# A nanobody against a short-chain dehydrogenase

The starting design was a 123-residue nanobody that sat against an NAD(P)-dependent dehydrogenase of the short-chain alcohol dehydrogenase family, from Actinomycetes, mainly through its CDR1 and CDR3 loops. Every structure and binding outcome described here was computed, and none was measured.

Target sequence: MTGRFANHTVLVIGGTHRLGAAIAAAADAEDAHVTVASHAPRDESTVRIDLRDEASVAAAAQRIGPIDHLISTASMTYSAPIREMELSRVQEAIAAKITGPLLLAKHFQIRQSLTLFSGQVAWRPGSGTYATGITNGAIAFAAQHLAAELAPVRVNAISPGIIDSGLWDARGAEKAAFLTAAASRTLVGSTGTVQDIVDAVLWIMSAPFFTGETLRVDGGRR

Starting nanobody: QLQLVETGGGLVKPGGSLRLSCVVSGFSSGLKSMAWVRQAPGKELEWVSTIDGQTGSTYYEDSVRGRFTISTDNAKNTLYLQMSSLKPEDTAVYYCARPLNRLSPRGFILGPWGQGTQVTVSS

Structure prediction before any mutation:
């Protein structure tokens, strides 16, 4: 059986971390040729991309060359009471999550799709989450504007809700209570899994009539 | 889901030999490229060898070149590592893994997902 992405080239930024690694694994299982990148690679098997550093993005784009699909799972969160805000932390989030996607679009030759990551706090503010929420919201708008700029290349964002991070290791004592509370705040009555997000990403990569959108995969979080 | 089961480890004396096996399932189109990695006590994961599923080309970490041989049996979805001239520094848990990254023959090691198999080289 030939995989859905046979002969496609795929770049996963943040591909060394749990969600990005799962996306990379799933694309590989569907016959993609996958490259992974991170802002702090441990060796030459990963490509360095720091979204705050244009030179790193440009160098990676030159080394990698044209790609079919780019998935950026790069995340930068910052929470603090507003009166304790550290400007430099907010500026780092802006660089990584607002200007970073623009640098990807500027330097990479993307043939088919660009997938960005937002998050539920863009629509559901928590206490002290303004920097994360605003930058996640900016990613949703970046998907709209970059879809127009890069047409016919499709550009979308995924906005995950609370995902069960456990590869079950009996964290049921304290994690079970947290996940139960998170589940009660969703319309479907459960938290999400890494697989729920992976499935959405792979669908978006192949969906020819879906662009400029943010897909909220959050169980109907209220 | 990708499943990897490693076997064949054990206790051997320096200069001895072992053959490791890894049975793989969960790929759409067979084994493709596969790798062996290892982790010695207190150390980070170390790449050992890769076999390219398309060309059959093999690649080895310098310290094992000439002593270890990677191979596959696609009919059985099984990856092998034939180890000879074993040294105490080869003592580690060995895992089979999936190499990603089209820019490097070693690849980014996706995994390990199995329990691994212990190799101990000791007098």
């Amino acid at each position: 059986m030939t995989g859905r992405f046979a002969n496609h080239t795929v770049l996963v930024i943040g591909g060394t971390h749990r969600l990005g690694a799962a996306i990379a694994a799933a694309a590989d299982a569907e016959d993609a040729h996958v490259t992974v990148a991170s802002h702090a690679p441990r060796d030459e098997s990963t490509v360095r991309i720091d979204l705050r550093d244009e030179a790193s993005v440009a160098a990676a784009a030159q080394r990698i060359g044209p790609i079919d699909h780019l998935i950026s799972t790069a995340s930068m969160t910052y929470s603090a009471p507003i009166r304790e805000m550290e400007l430099s932390r907010v500026q780092e989030a802006i660089a990584a999550k607002i200007t970073g996607p623009l640098l990807l679009a500027k330097h990479f030759q993307i043939r088919q799709s660009l997938t960005l990551f937002s998050g539920q706090v863009a629509w559901r503010p928590g206490s002290g989450t303004y920097a994360t929420g605003i930058t996640n919201g900016a990613i949703a708008f970046a998907a709209q504007h970059l879809a127009a700029e890069l047409a016919p290349v499709r550009v979308n964002a995924i906005s995950p809700g609370i995902i069960d991070s456990g590869l079950w290791d009996a964290r049921g004592a304290e994690k079970a209570a947290f996940l139960t509370a998170a589940a009660s705040r969703t319309l479907v009555g459960s938290t999400g899994t890494v697989q729920d997000i992976v499935d959405a990403v792979l669908w978006i990569m192949s969906a020819p009539f879906f662009t400029g959108e943010t897909l909220r995969v959050d169980g109907g979080r209220r | 889901q990708l499943q990897l089961v490693e076997t064949g480890g054990g206790l051997v004396k320096p200069g001895g030999s072992l053959r490791l096996s890894c049975v793989v399932s969960g790929f759409s189109s067979g084994l493709k490229s596969m790798a062996w990695v290892r982790q010695a006590p207190g150390k980070e994961l170390e790449w050992v060898s890769t076999i390219d599923g398309q060309t059959g080309s093999t690649y080895y970490e310098d310290s094992v070149r000439g002593r270890f041989t990677i191979s596959t049996d696609n009919a059985k979805n099984t990856l092998y590592l034939q180890m000879s001239s074993l040294k105490p520094e080869d003592t580690a848990v060995y895992y089979c893994a999936r190499p990603l990254n089209r820019l490097s023959p070693r690849g980014f090691i996706l995994g390990p997902w199995g329990q691994g198999t212990q190799v101990t080289v000791s007098s």

Residues are numbered sequentially along each chain, not by an antibody scheme. In CDR1, S28, S29 and K32 gathered at the end of a target helix, around D28, A29 and D31. CDR3 stretched from that helix across the target strand bearing V34 to the loop containing D43 and S45. Each step tested one mutation in the template, meaning the best design so far, which changed only when predicted binding improved.

## CDR3 along the target strand

The first step evaluated N101D. The binder's N101 had paired backbone to backbone with target V34 and hydrogen-bonded to the backbone of target S45. This variant was predicted to bind far more weakly than the template, and it had no reliable pose. Aspartate lacks the amide's hydrogen-bond donor, and its charge may have been unwelcome near the target's acidic loop.

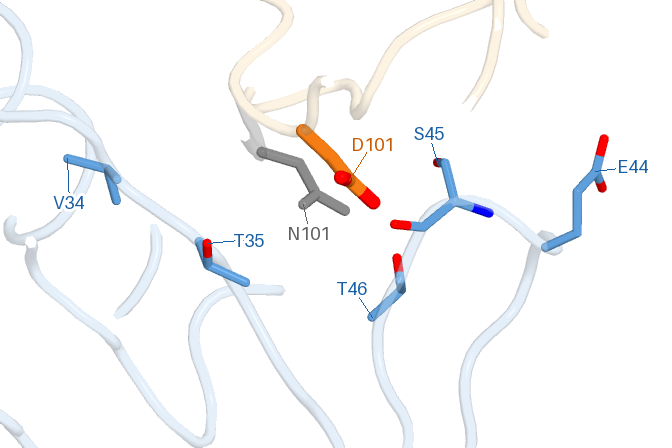
N101D beside target V34 and S45, with the old side chain in gray, the new one in orange and target residues in blue. Here and below, any dashes link polar atoms that lie close in one sampled model; only those that persist from model to model count as bonds in the text.

G107N added a side chain to a CDR3 glycine that had only grazed target S45. Placed in the template, it seemed highly unfavorable to predicted binding. No dependable arrangement emerged, perhaps because the loop needed glycine's small size or backbone freedom.

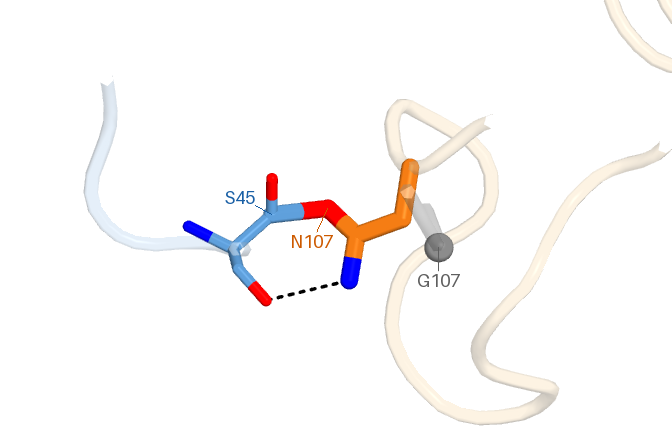
G107N beside target S45.

The L100F variant was built from the template, replacing a leucine that lay against target A24, D28 and V34. It was modelled as much the weaker binder and could not be placed with confidence. The space between helix and strand may have been too tight for a rigid ring.

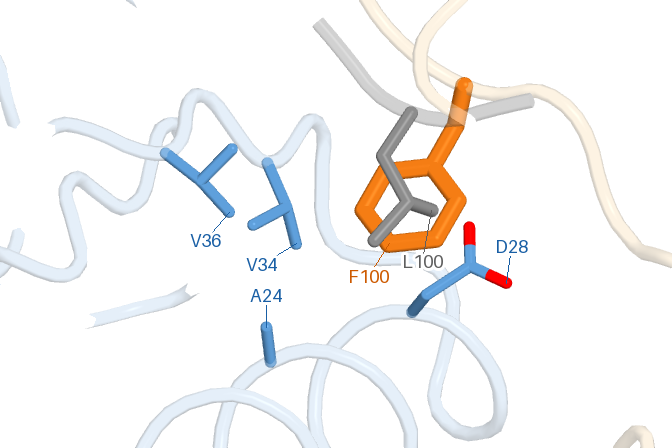
L100F among target A24, D28, V34 and V36.

N101F returned to the asparagine that bonded to the backbones of target V34 and S45. When it was introduced, the predicted complex was weaker, and its geometry uncertain. Since both aspartate and phenylalanine lost ground, a small, neutral hydrogen-bond donor probably suited this position.

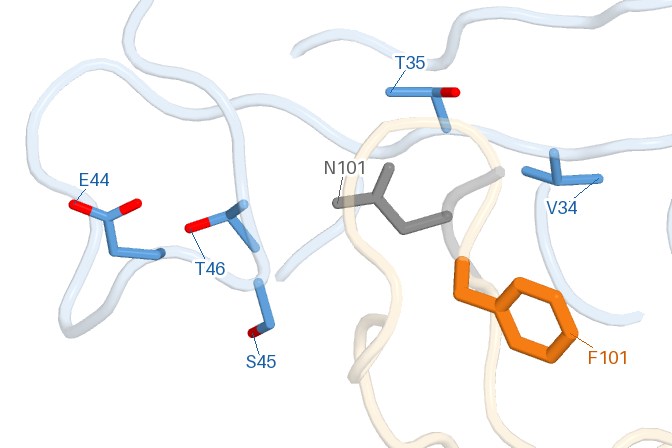
N101F laid onto the template's pose, near target V34, T35 and S45.

## CDR1 at the helix end and CDR3 at the acidic loop

S28G removed the side chain of a CDR1 serine that hydrogen-bonded to the backbone of target A29. Computed binding resembled that of the template, so serine stayed. Glycine bonded to A29 through its own backbone, and binder R106 gained a salt bridge with target E44. The serine hydroxyl appeared dispensable.

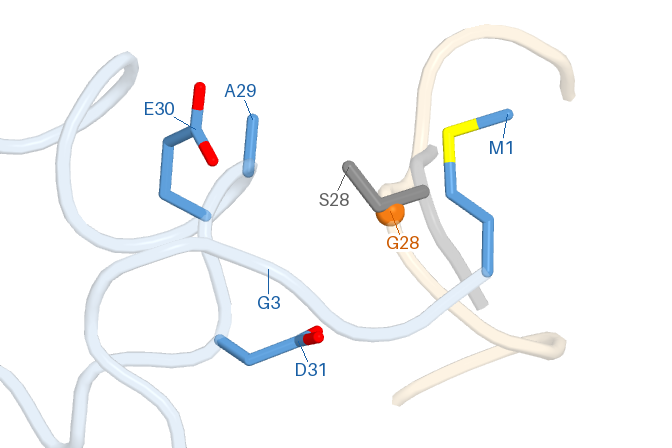
S28G near target A29, E30 and D31.

The next step evaluated R106H, at a CDR3 arginine that formed a salt bridge with target D43. This variant was expected to bind far more weakly than the template, and it found no convincing pose. Histidine, shorter and mostly uncharged, probably could not sustain the ion pair.

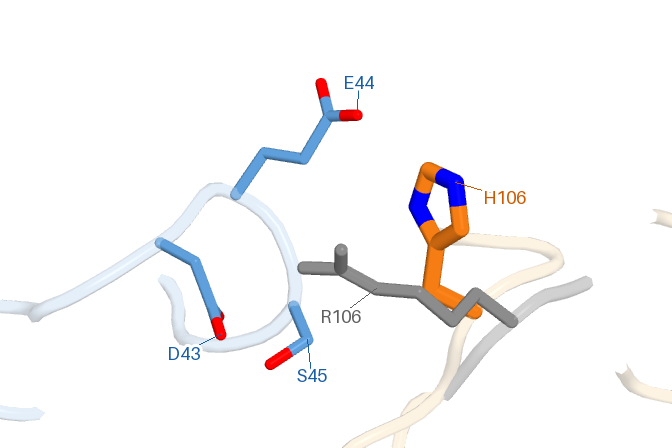
R106H beside target D43, E44 and S45.

S28V put a branched, nonpolar side chain in place of the serine bonded to target A29. It seemed inconsequential for predicted binding and was not kept. Valine made a backbone hydrogen bond with A29 and also touched target M1, T2, G3 and E30. With serine, glycine and valine faring alike, the main chain probably mattered more than the side chain here.

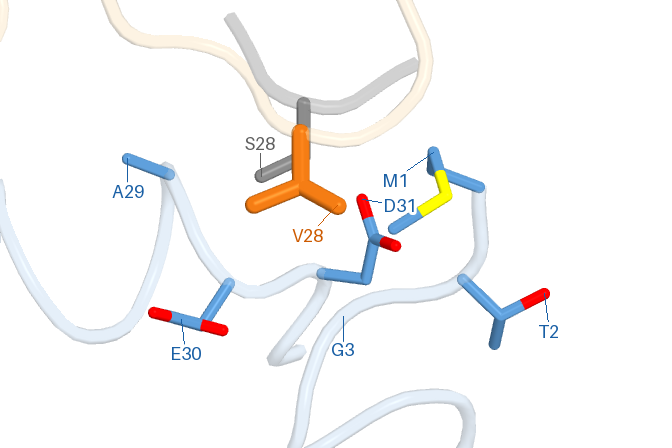
S28V with target M1, T2, G3, A29 and E30.

The K32R variant altered a CDR1 lysine that formed salt bridges with target D28 and D31 and bonded to the D28 backbone. It was predicted to be the stronger binder and became the template. Arginine kept both interactions with D28, packed against D31 in place of that salt bridge, and added a hydrogen bond to the backbone of target A32. Its broad guanidinium group likely spanned these acceptors better than lysine's amine.

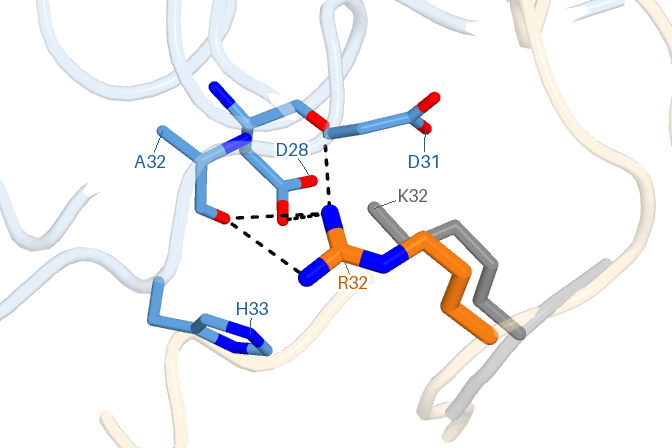
K32R with target D28, D31, A32 and H33.

## The middle of CDR3 and the CDR1 salt bridge

R102T shortened a CDR3 arginine that rested on target T9. With threonine introduced, the modelled complex was weaker. The new residue made no lasting target contact. Binder R32 also lost its packing on target D31, as did binder L103 on target I64, although binder W113 now met target A25. The long side chain may have helped seat the wider interface.

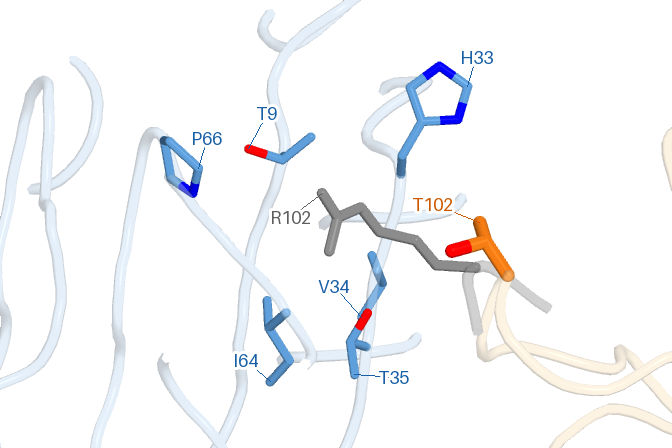
R102T near target T9, H33, T35 and I64.

R32Y replaced the newly adopted arginine, which engaged target D28, D31 and A32. Predicted binding trailed far behind that of the template, with no trustworthy pose. Lysine and arginine had both paired with D28, so losing the positive charge was a likely cause.

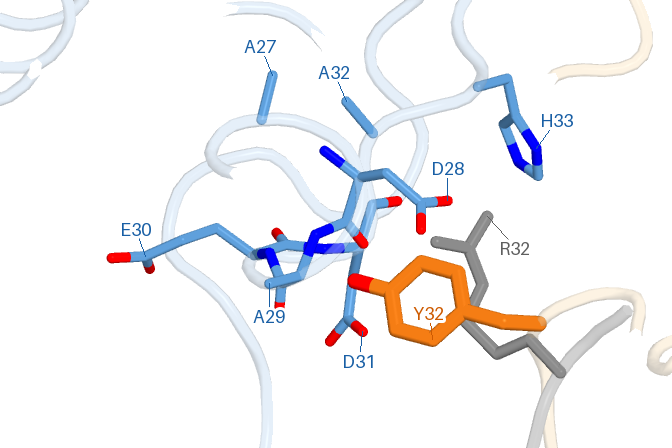
R32Y laid onto the template's pose, near target D28, D31 and A32.

S104R was evaluated next, at a CDR3 serine nestled against target S45. This variant was computed to bind far more weakly than the template, and its placement was unresolved. Although acidic target residues lay nearby, arginine's bulk may have outweighed any attraction.

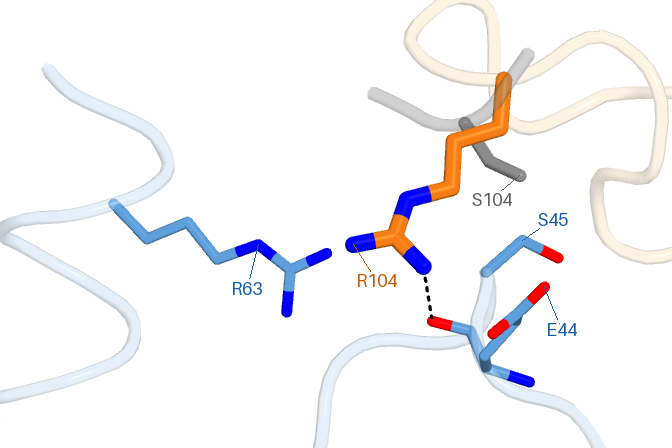
S104R beside target E44, S45 and R63.

L103F enlarged a CDR3 leucine that leaned on target R63 and I64. The mutation appeared favorable to predicted binding and was carried forward with K32R. Phenylalanine kept both partners and reached target T35, while binder L110 gained contact with target D28. The ring probably filled more of the space between the strand and the helix bearing R63.

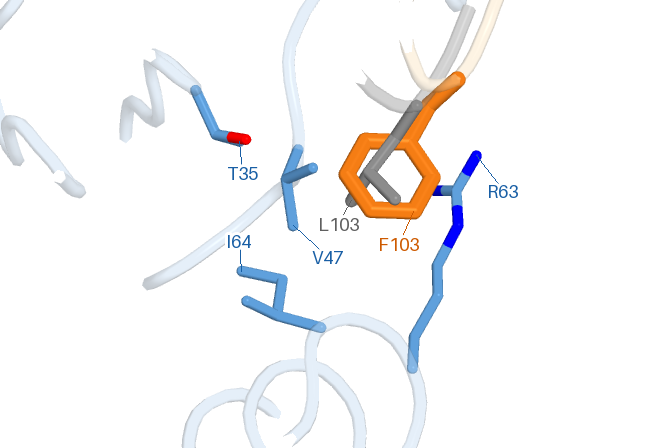
L103F among target T35, V47, R63 and I64.

## The flanks of CDR3

The L110V variant was built from this new template, trimming a leucine that covered target A25 and D28. It was predicted to be the weaker binder. Valine retained only A25, suggesting that it was too short to span the helix face. Contacts regained elsewhere, by binder L100 with target A24 and binder N101 with target V34 and S45, did not compensate.

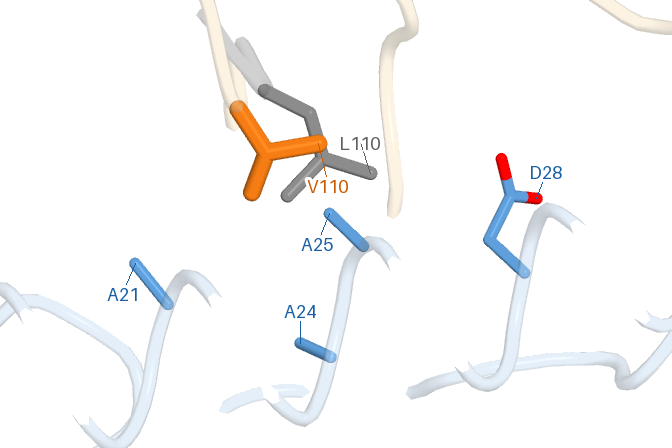
L110V facing target A21, A24, A25 and D28.

P99A changed a CDR3 proline that had no persistent contact with the target. When it was introduced, the computed complex was tighter, and the mutation joined the template. Alanine made no steady contact either, though binder R32 gained a hydrogen bond to target H33. Local contacts did not explain the gain; removing proline's backbone constraint may have let the loops settle better.

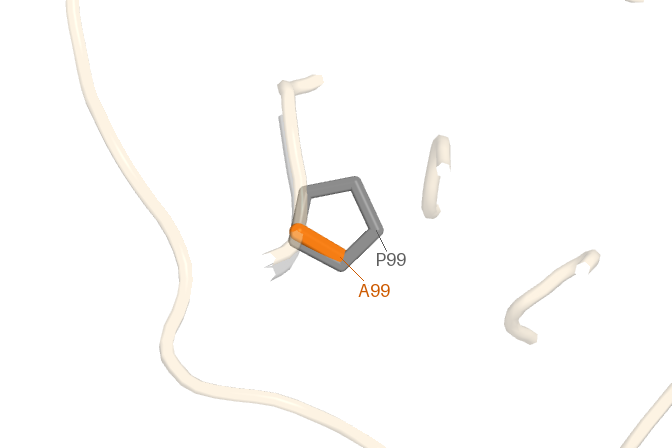
P99A, with no target residue close enough to be drawn.

L100W placed a large indole where leucine now rested on target V34. Modelled binding fell far short of the template's, and no credible pose was found. Together with L100F, this suggested a site with little room for aromatic side chains.

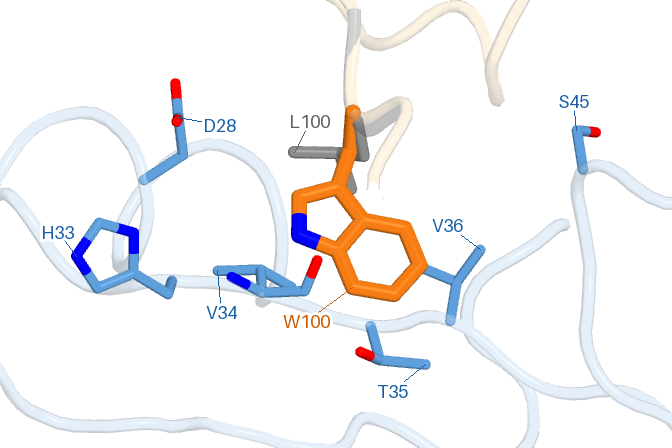
L100W laid onto the template's pose, near target D28, V34 and V36.

Another step evaluated L110Y, at the leucine that by then lay across target A24, A25 and D28. This variant was predicted to bind far more weakly than the template. Tyrosine kept A25 and D28 and even hydrogen-bonded to D28, but lost A24. As with valine, a poorer fit to the helix was the likely cost.

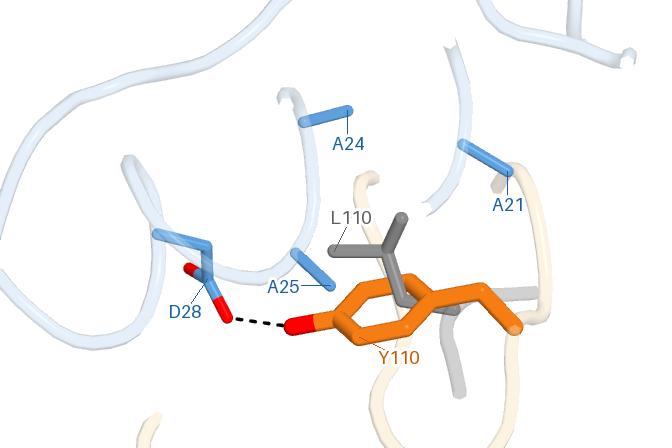
L110Y facing target A21, A24, A25 and D28.

F108G stripped away a CDR3 ring that pressed against target T16, V36 and S45. In the template it seemed highly unfavorable to predicted binding, leaving no well-defined complex. Lost packing and a more flexible loop could both have contributed.

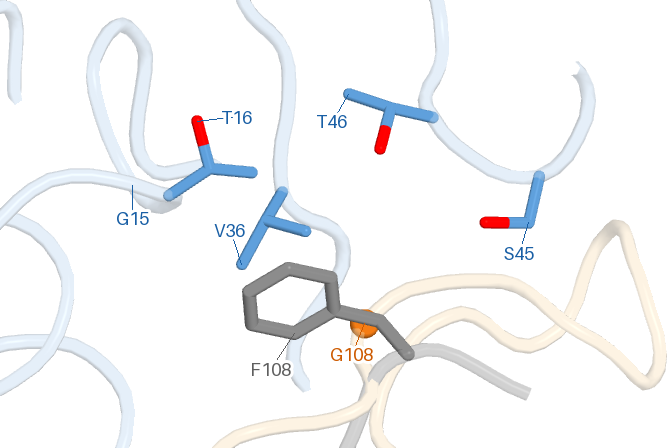
F108G near target T16, V36, S45 and T46.

## The interface as a whole

The best design combined K32R, P99A and L103F. It was predicted to bind far better than the starting nanobody, and its interface was modelled with moderate confidence.

Final nanobody: QLQLVETGGGLVKPGGSLRLSCVVSGFSSGLRSMAWVRQAPGKELEWVSTIDGQTGSTYYEDSVRGRFTISTDNAKNTLYLQMSSLKPEDTAVYYCARALNRFSPRGFILGPWGQGTQVTVSS

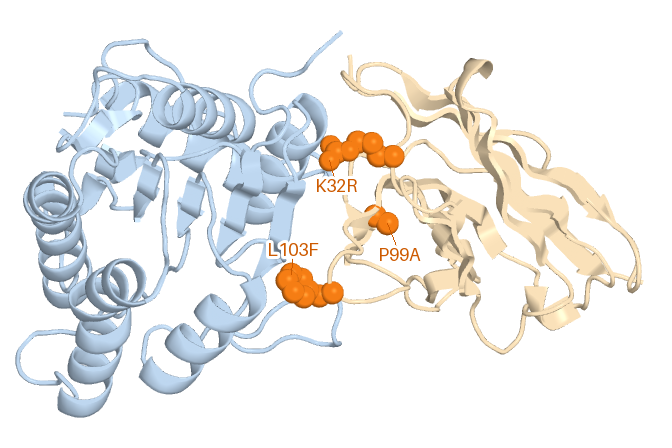
The final complex, with the target in pale blue, the binder in pale orange and the side chains that differ from the start as orange spheres.

The predictions favored a binder that met the target's acidic residues with long, positive side chains: arginine at position 32 for target D28 and the nearby backbone, and arginine at 106 for target D43. Binder R98 also paired with target D28 but was never varied. Arginine at 102, which reached the backbone of target I64 in the final design, was preferred to threonine.

For nonpolar packing, they favored side chains matched in size to each site. Phenylalanine suited binder position 103, against target T35, V47, R63 and I64, and position 108, against target T16 and V36. Leucine suited positions 100 and 110, on the target strand and helix respectively. Elsewhere in CDR3, the compact A99, N101, S104 and G107 were preferred, possibly for loop shape, since of these only S104 kept a steady target contact in the final complex. Binder position 28 tolerated each residue tried.

The changes to avoid in the binder, by these predictions, were aromatic rings at 100 or 110, shortening at 102, 108 or 110, an acid or a ring at 101, added bulk at 104 or 107, and loss of the positive charge at 32 or 106.